# Reshaping a Minibinder for Protein Singles Bar

The target is Protein singles bar from Diptera.

Target sequence: MASFGVRGMGQPLGIRICCCRVCTCINFGFVLSRIGLLKLMQLGLAMLCEGLLIRYGVPYADSIGQALTSFLATTGHCFTTTGILLLCYAFSDKSYSLIRQSLFETLFNGLASCMYFSSSSYMGFACVVWLHPQFLVRPGFWAYPAMTACYYMGYAAGILHALDAYLAFRHFRGAR

Starting binder sequence: NKDDKAKKMLIKTFIVDIITIIKLLKILKKKDNGGDENVDEDVVKLFVDHFAAQHAVQQDYNQ

Backbone model:
Amino acid sequence: MASFGVRGMGQPLGIRICCCRVCTCINFGFVLSRIGLLKLMQLGLAMLCEGLLIRYGVPYADSIGQALTSFLATTGHCFTTTGILLLCYAFSDKSYSLIRQSLFETLFNGLASCMYFSSSSYMGFACVVWLHPQFLVRPGFWAYPAMTACYYMGYAAGILHALDAYLAFRHFRGAR
Amino acid sequence: NKDDKAKKMLIKTFIVDIITIIKLLKILKKKDNGGDENVDEDVVKLFVDHFAAQHAVQQDYNQ
């Protein structure tokens, strides 16, 4: 006698369905999706860079000049835009289908990648030329290691935005 | 105060982004409801205007 069907009865997978019905206003499945996780990583890197820039970079703005302003503007713009897009997509599936199919995400993420690479390169130059000499002679000069971490994370964010731009372009092409 | 100036720039950046996203959704909803086949020109123009606004915020910070 076959008893194959006994193991499948009443399994806890039904809990997922009940939770999904209660949370239909907020799409947690999207937040944990491939695209949602990509944007979360972008947000995390931008927030870390922004915090370090404000904490350790802004006090030395006279020394590093435009490297600080360009990187701060880049992280601020990319953080706010990516955050607003993620929130829109989490609350509205129609917004996701409308915006992701449009050219906006492709253009934004492509430009964000370029801005991160450019700003990170400029910050790296600023670290070597203006911050490293002070680090050699001043004990406890945390601005140098903090800004070095920022430009490494900026390159990582640039790669993440480049990947997002590629995926958005494929989505845009698929909608045509 | 340098810290306050940086925070003001970030707030301006956020406001510009919100305005841009609202405009984008209006364009896309109007085109979707009206059955318009080509919205790409409008989206590109909006993106160009958005980037120009963000550049102006950065230039204001640099003064």
């Amino acid at each position: 006698m076959a008893s194959f069907g006994v193991r499948g009865m009443g399994q806890p997978l039904g809990i997922r369905i009940c939770c999904c019905r209660v949370c239909t206003c907020i799409n947690f499945g999207f937040v944990l999706s491939r695209i949602g996780l990509l944007k979360l990583m972008q947000l995390g890197l931008a927030m870390l860079c922004e915090g370090l820039l404000i904490r350790y970079g802004v006090p030395y703005a006279d020394s590093i000049g435009q490297a600080l302003t360009s990187f701060l503007a880049t992280t601020g713009h990319c953080f706010t835009t990516t955050g607003i897009l993620l929130l829109c997509y989490a609350f509205s599936d129609k917004s996701y289908s409308l915006i992701r199919q449009s050219l906006f995400e492709t253009l934004f993420n492509g430009l964000a990648s370029c801005m991160y690479f450019s700003s990170s390169s400029y910050m790296g130059f600023a670290c070597v030329v203006w911050l490293h000499p002070q680090f050699l002679v001043r004990p406890g000069f945390w601005a140098y290691p903090a800004m070095t971490a920022c430009y490494y994370m900026g390159y990582a964010a640039g790669i993440l935005h480049a990947l997002d731009a590629y995926l958005a372009f494929r989505h845009f092409r698929g909608a045509r | 105060n340098k810290d306050d100036k940086a925070k003001k720039m970030l707030i301006k950046t956020f406001i510009v982004d919100i305005i841009t996203i609202i405009k984008l959704l209006k364009i896309l909803k109007k085109k979707d409801n009206g059955g318009d086949e080509n919205v790409d020109e409008d989206v590109v123009k909006l993106f160009v205007d958005h980037f120009a606004a963000q550049h102006a915020v950065q230039q204001d910070y640099n003064q």

Every structure and every binding outcome here is computed, not measured, so read each one as a model's prediction and not as a laboratory result.

## Step 1: D3F and L24F

The starting design is the first baseline. On the binder's helix 1, D3 sits just within reach of the target's V58, while L24 packs against the target's I99 and F104. What happens when both become phenylalanine?

Prediction: the modelled interaction gets weaker, and the baseline stays as it is. The model finds no reliable placement for the changed binder, so no new contacts can be read. A likely reason is that a broad aromatic ring fits poorly where L24 sat, though D3F changes too and may share the blame.

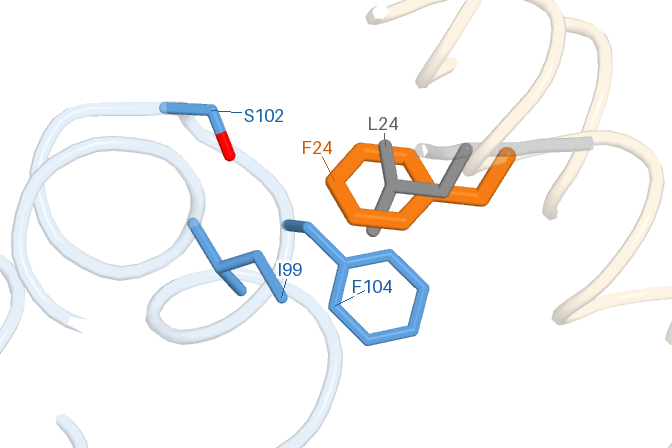
Close-up of L24F, with the old side chain gray, the new one orange and the target's I99, S102 and F104 blue. Throughout, dashed lines are the polar contacts of just the one model drawn; the text follows the consensus of the predictions, so the two can differ.

## Step 2: I21K, L25D and L28M

These three binder residues lie along the same helix 1. I21 packs on the target's I84, L85 and F104, L25 on I99, and L28 on L98, I99 and S102. Can this greasy stretch take a lysine, an aspartate and a methionine?

Prediction: this version is expected to be a much weaker binder, and the baseline is kept. No dependable pose emerges. The probable cause is that two charged side chains now face a largely greasy surface, which gives them little in return for leaving water. L28M is a milder swap, but its own effect can't be separated out.

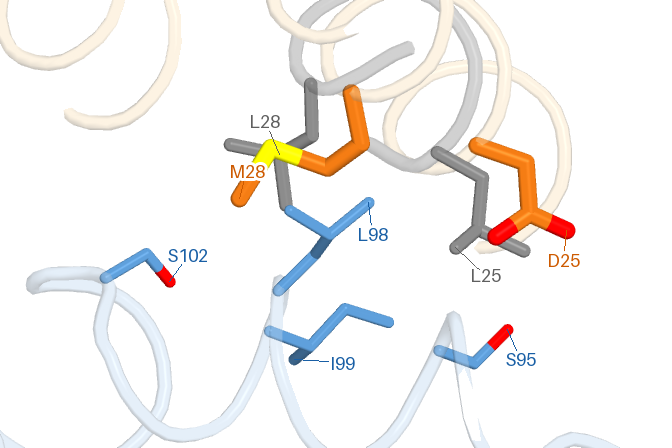
Close-up of L28M and L25D, with the target's S95, L98, I99 and S102.

## Step 3: L24Q and Q54E

L24 still rests against the target's I99 and F104. Across on the binder's helix 2, Q54 packs on the target's H77. How does the design respond to a polar glutamine at 24 and an acidic glutamate at 54?

Prediction: the pair is predicted to bind far more weakly, so neither mutation is carried forward. Again the model can't place the binder with confidence. Glutamine is about as long as leucine but polar, which probably suits the target's I99 and F104 badly. The part played by Q54E remains open.

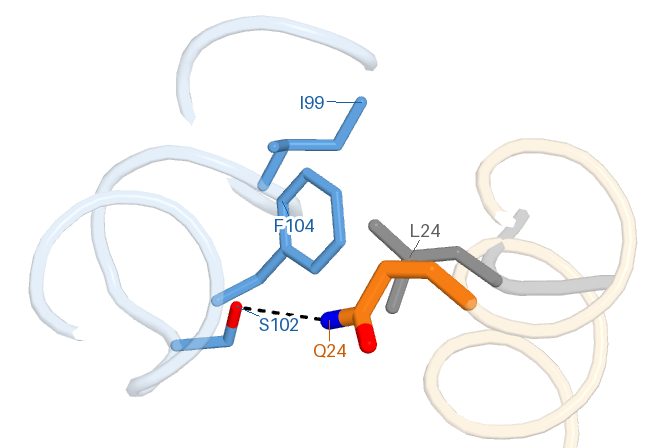
Close-up of L24Q, with the target's I99, S102 and F104.

## Step 4: K2F, F14E and L24W

On helix 1 of the binder, K2 forms a salt bridge with the target's D62, F14 packs on T80 and I84, and L24 holds its place by I99 and F104. What if K2 turns aromatic, F14 turns acidic and L24 grows into tryptophan?

Prediction: the modelled interaction gets much weaker, and the baseline remains. There is no trustworthy pose to inspect. K2F gives up the charge that paired with D62, which may contribute, but three mutations arrive together and none can be singled out.

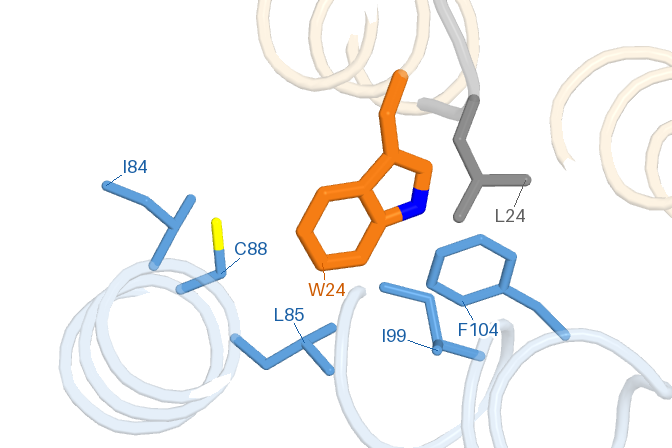
Close-up of L24W, with the target's I84, L85, C88, I99 and F104.

## Step 5: T13H and H50Q

Two binder residues meet the target's H77 from different helices: T13 packs on it from helix 1, and H50 both packs on it and hydrogen-bonds to it from helix 2. What does moving the histidine from one helix to the other do?

Prediction: this version is predicted to bind more tightly and becomes the new baseline, with both mutations kept. H13 now covers the target's A73, G76 and H77. Q50 packs on H77 and F104 and hydrogen-bonds to T81. Histidine's larger side chain probably gives position 13 its wider reach, though the gain belongs to the pair.

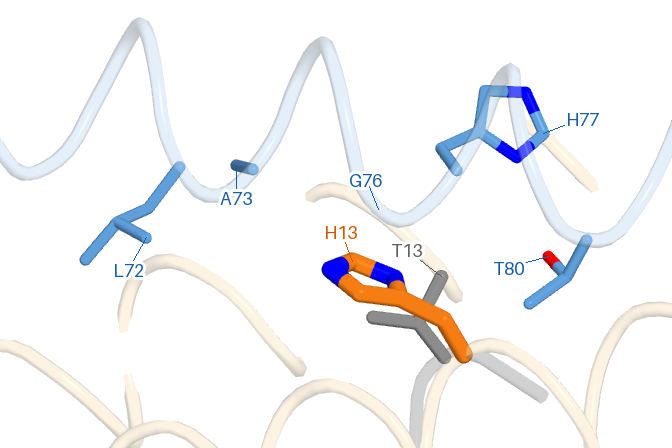
Close-up of T13H, with the target's L72, A73, G76, H77 and T80.

## Step 6: L10D and F51L

L10, on the binder's helix 1, packs on the target's G76. F51, on helix 2, packs on the target's L111. Does the design tolerate an acid at 10 and a smaller greasy residue at 51?

Prediction: it is expected to be a weaker binder, and the baseline does not move. L51 still packs on L111, but D10 ends up near the target's E50. Two negative charges close together repel, which likely hurts. Contacts from A6 to I54 and from H13 to H77 also disappear.

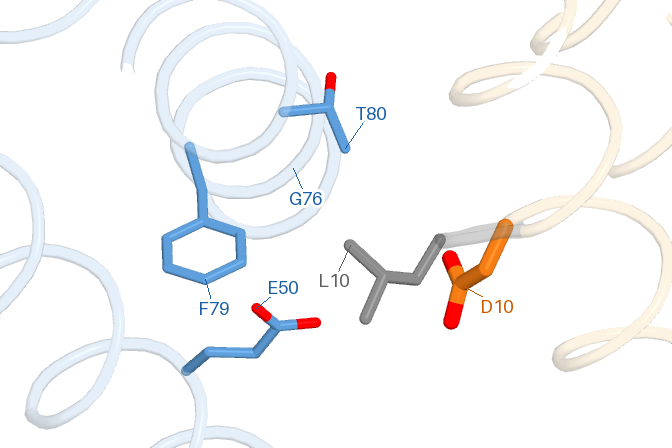
Close-up of L10D, with the target's E50, G76, F79 and T80.

## Step 7: K2R, D3N and F14G

In the current baseline, K2 packs on the target's V58, D3 grazes I54, and F14 packs on I84. What is the net effect of a new basic residue at 2, an uncharged one at 3 and no side chain at all at 14?

Prediction: binding strength is modelled as about the same, so the baseline is retained. R2 gains a salt bridge to the target's D62 and hydrogen bonds to the backbone of V58 and P59, while G14 only skims T80. N3 still makes just slight contact. Perhaps the new polar contacts offset the lost greasy one.

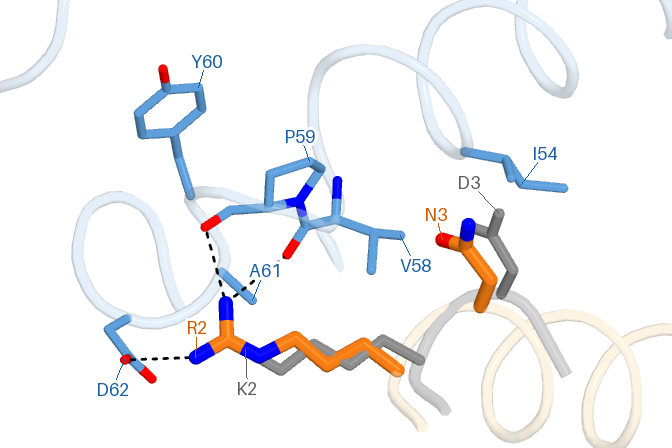
Close-up of K2R and D3N, with the target's I54, V58, P59, Y60, A61 and D62.

## Step 8: K2H and F47V

K2 lies against the target's V58. F47, on the binder's helix 2, packs on a greasy patch made of the target's F104, L107, F108 and L111. What follows when K2 becomes histidine and F47 shrinks to valine?

Prediction: the modelled interaction gets stronger, and both mutations enter the baseline. H2 keeps V58, while V47 keeps F104 and L107 but loses F108 and L111. Nearby, V44 gains contact with L107, and D40 forms a salt bridge with the target's R176. The smaller valine may make room for V44, but the contacts don't fully explain the improvement.

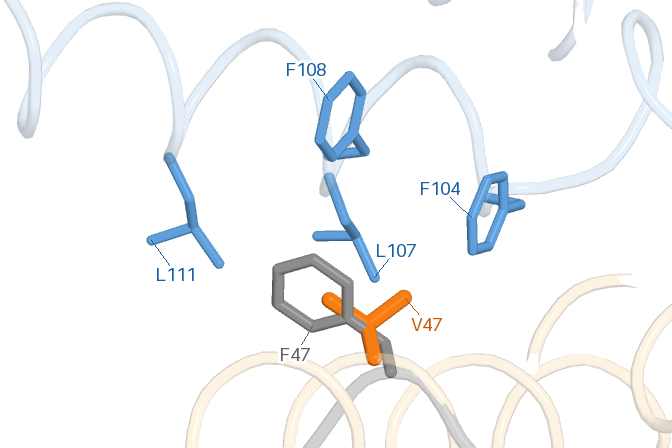
Close-up of F47V, with the target's F104, L107, F108 and L111.

## Step 9: F14Y and V43A

F14 packs on the target's I84 from helix 1, and V43 packs on L103 and F104 from helix 2. Is a hydroxyl at 14 useful, and can 43 be trimmed to alanine?

Prediction: this pair is predicted to bind more weakly, leaving the baseline alone. Y14 hydrogen-bonds to the target's E50 and packs on G76 and T80, but no longer on I84. A43 keeps F104 and loses L103. Alanine's smaller greasy surface is one plausible reason, although the two changes aren't separated.

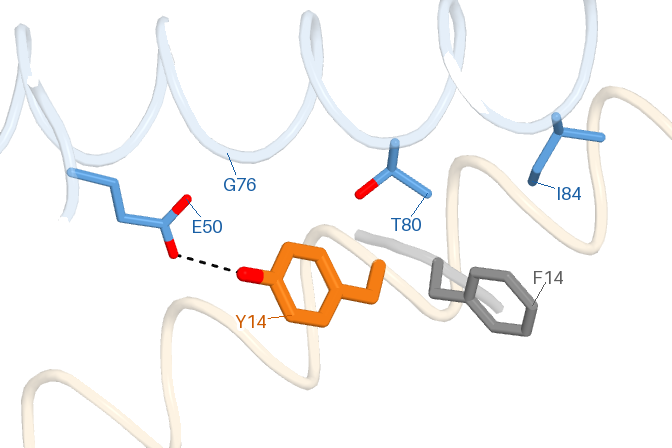
Close-up of F14Y, with the target's E50, G76, T80 and I84.

## Step 10: A6L, F14A and Q58L

A6 packs on the target's I54, F14 on I84, and Q58, on the binder's helix 2, on T69 and A73. What does a design with leucine at 6 and 58 and alanine at 14 gain or lose?

Prediction: it is expected to be a weaker binder, and none of the three is adopted. L58 holds the same contacts as Q58. L6 makes only glancing contact with I54 and L72, and A14 does the same with T80. H2, M9 and L10 each lose a contact as well. A larger residue at 6 may push this end of the helix out of place.

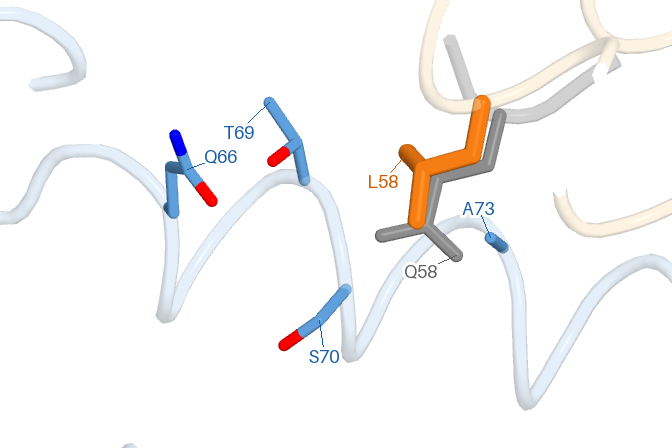
Close-up of Q58L, with the target's Q66, T69, S70 and A73.

## Step 11: A6F, M9V and Q54N

A6 still packs on the target's I54, M9 on L72, and Q54 on H77. How does the baseline compare with a version carrying phenylalanine at 6, valine at 9 and asparagine at 54?

Prediction: the modelled interaction gets weaker, so the baseline stands. F6 reaches the target's E50 and I54, and N54 adds a hydrogen bond to H77 while still packing on it. V9, however, has no lasting contact with the target. Valine is shorter than methionine, which probably explains that loss, if not the whole result.

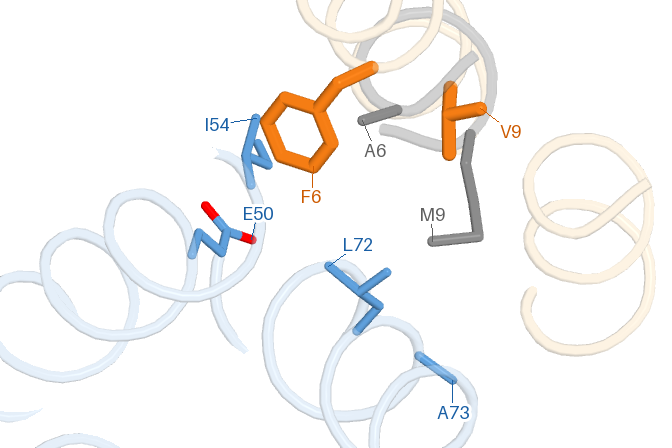
Close-up of A6F and M9V, with the target's E50, I54, L72 and A73.

## Step 12: D3V and I21F

D3 grazes the target's I54. I21 packs on I84, L85 and F104, near the middle of the binder's helix 1. Do a greasy residue at 3 and an aromatic one at 21 improve on them?

Prediction: this version is predicted to bind more weakly, and the baseline is unchanged. V3 only brushes I54 and V58. F21 keeps I84 and L85 and adds C88 and I99, but gives up F104. Contact lists alone don't account for the drop. The ring's extra bulk may disturb the neighbors, since A6 and L10 both lose contacts.

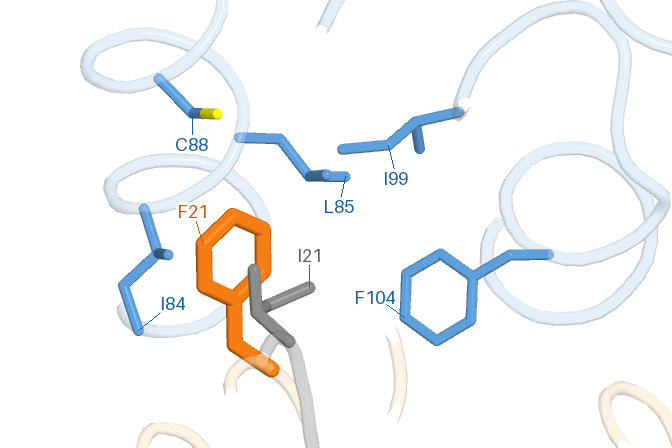
Close-up of I21F, with the target's I84, L85, C88, I99 and F104.

## Step 13: L10Y, L24V and V47F

L10 packs on the target's G76, L24 on I99 and F104, and V47 on F104 and L107. What comes of a tyrosine at 10, a shorter valine at 24 and the original phenylalanine back at 47?

Prediction: the modelled interaction gets much weaker, and the baseline is kept. No pose is reliable enough to read. F47 was already present in earlier, well-placed models, so it is unlikely to be the sole cause. Tyrosine's bulk beside small G76 is one possible culprit.

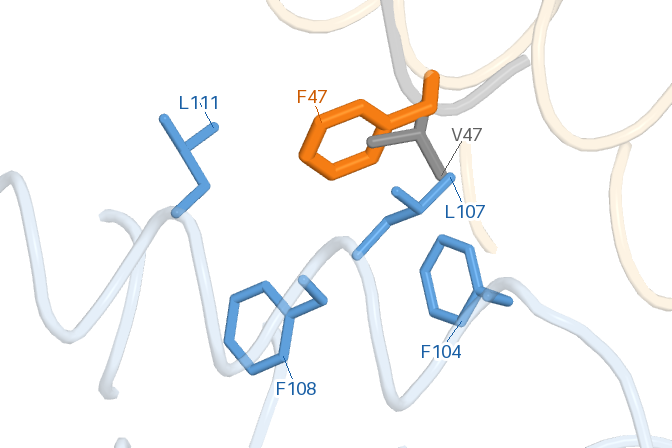
Close-up of V47F, with the target's F104, L107, F108 and L111.

## Step 14: H2D, L24Y and Q50T

H2 packs on the target's V58, L24 on I99 and F104, and Q50 hydrogen-bonds to H77 and T81. Can an acid at 2, a tyrosine at 24 and a short threonine at 50 stand in for them?

Prediction: this combination is expected to be a much weaker binder, and nothing is carried forward. The model offers no settled arrangement. Tyrosine is both bulkier and more polar than leucine, which probably suits the greasy site around 24 poorly, but the other two mutations may matter too.

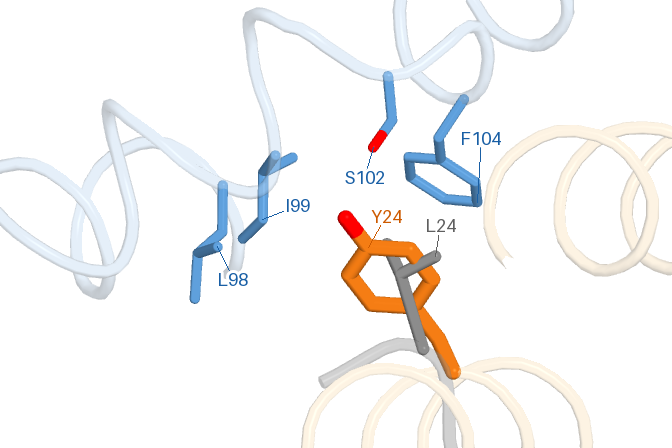
Close-up of L24Y, with the target's L98, I99, S102 and F104.

## Step 15: D3Y, D17N and Q54V

D3 barely meets the target's I54. D17 packs on T80 and T81 and hydrogen-bonds to both, and also to the backbone of T81. Q54 packs on H77. What changes with an aromatic residue at 3, an uncharged amide at 17 and a greasy valine at 54?

Prediction: the design is predicted to bind more tightly, and all three mutations join the baseline. Y3 now packs properly on I54. N17 hydrogen-bonds to the target's H77, T80 and T81 and to the backbone of H77. V54 stays packed on H77. Asparagine can keep hydrogen bonding without burying a charge, which may help, but the credit is shared.

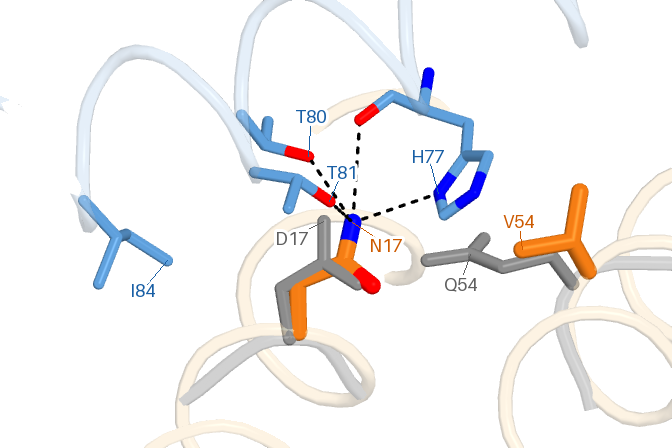
Close-up of D17N and Q54V, with the target's H77, T80, T81 and I84.

## Step 16: I21W and V47L

I21 packs on the target's I84, L85 and F104, and V47 on F104 and L107. Is there space for tryptophan at 21 and leucine at 47?

Prediction: the modelled interaction gets much weaker, so the baseline holds. The binder can't be placed with confidence. Tryptophan is far larger than isoleucine and probably overfills the site, though V47L is not cleared of a role.

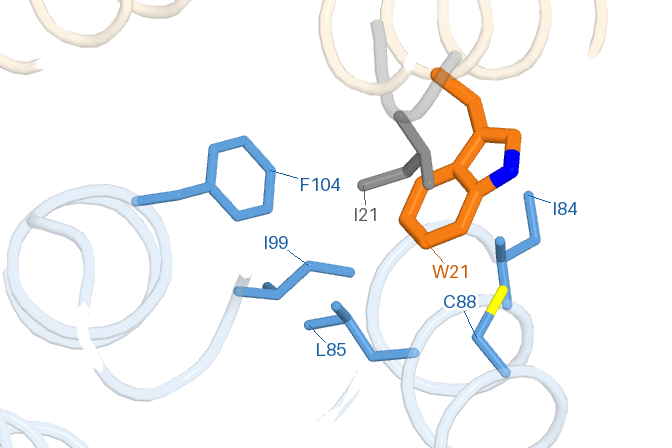
Close-up of I21W, with the target's I84, L85, C88, I99 and F104.

## Step 17: Y61L and N62Q

Near the end of the binder's helix 2, Y61 packs on the target's T69 and L72, and N62 packs on T69 and hydrogen-bonds to Q66 and T69. What do leucine and a longer amide do here?

Prediction: this pair is expected to be a weaker binder, and the baseline is left in place. L61 retains both of its contacts. Q62 still hydrogen-bonds to T69 but only packs on Q66. That lost hydrogen bond is a plausible, partial reason.

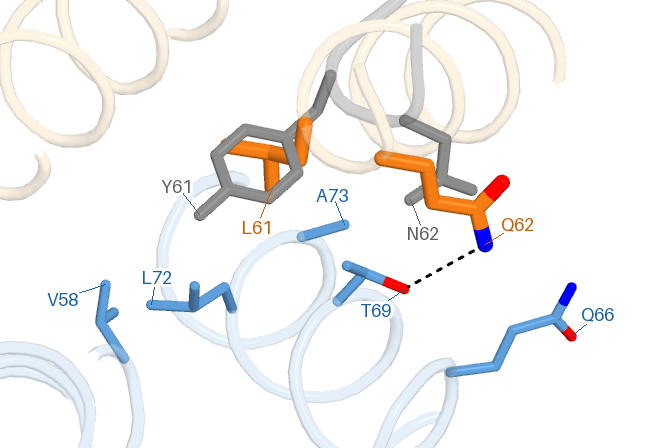
Close-up of N62Q and Y61L, with the target's V58, Q66, T69, L72 and A73.

## Step 18: H2M and V47F

H2 packs on the target's V58, and V47 on F104 and L107. Does a flexible greasy residue at 2, with phenylalanine at 47, make a difference?

Prediction: the model sees practically no change in binding, and the baseline keeps H2 and V47. M2 still packs on V58. F47 gains F108 and L111 but loses F104, and V44 drops its contact with L107. These gains and losses may roughly cancel.

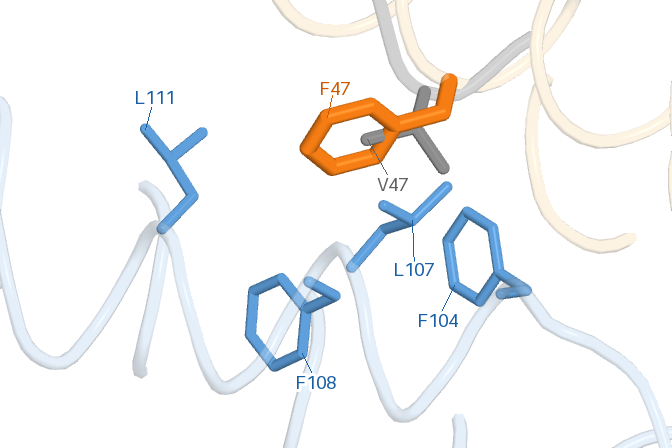
Close-up of V47F, with the target's F104, L107, F108 and L111.

## The Final Design

The best design is the baseline set in Step 15. It carries K2H, D3Y, T13H, D17N, F47V, H50Q and Q54V, and is predicted to bind far more tightly than the starting design.

Final binder sequence: NHYDKAKKMLIKHFIVNIITIIKLLKILKKKDNGGDENVDEDVVKLVVDQFAAVHAVQQDYNQ

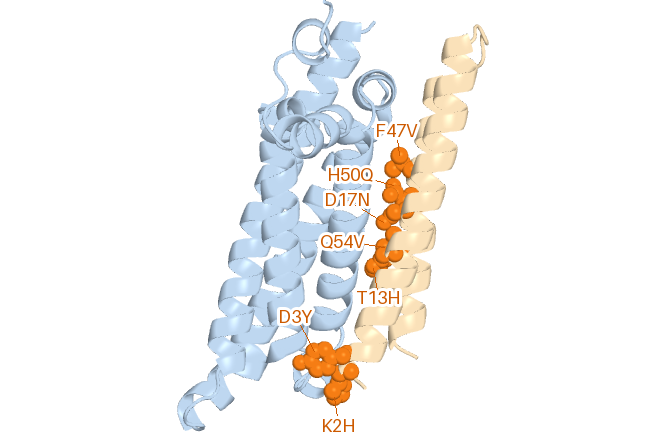
The whole final complex, with the target pale blue, the binder pale orange and the side chains that differ from the start shown as orange spheres.

## What This Target Wants from a Binder

The predictions favor a greasy core on helix 1. I21, L24, L25 and L28 face the target's I84, L85, L98, I99 and F104, and every version that changed any of them was modelled as weaker. At 24, phenylalanine, glutamine, tryptophan, valine and tyrosine all came out behind leucine, and at 21, lysine, phenylalanine and tryptophan came out behind isoleucine. Other mutations were always present, so this is a strong hint and not proof.

Around the target's H77, T80 and T81, the predictions favor side chains that combine packing with hydrogen bonding: H13, N17 and Q50. V54 adds greasy contact with H77. On helix 2, V43 and V47 meet F104, and position 47 seems flexible, since valine and phenylalanine scored alike when paired with different residues at 2. At the far end, Y61 and N62 look worth keeping as a pair.

At the edge near I54 and V58, position 2 accepts several side chains, and Y3 gives firmer contact than the small or polar residues tried there. A6 is best left small on present evidence. What the predictions advise against is charge in the greasy core, an acid at 10 close to the target's E50, and oversized rings at 21 or 24.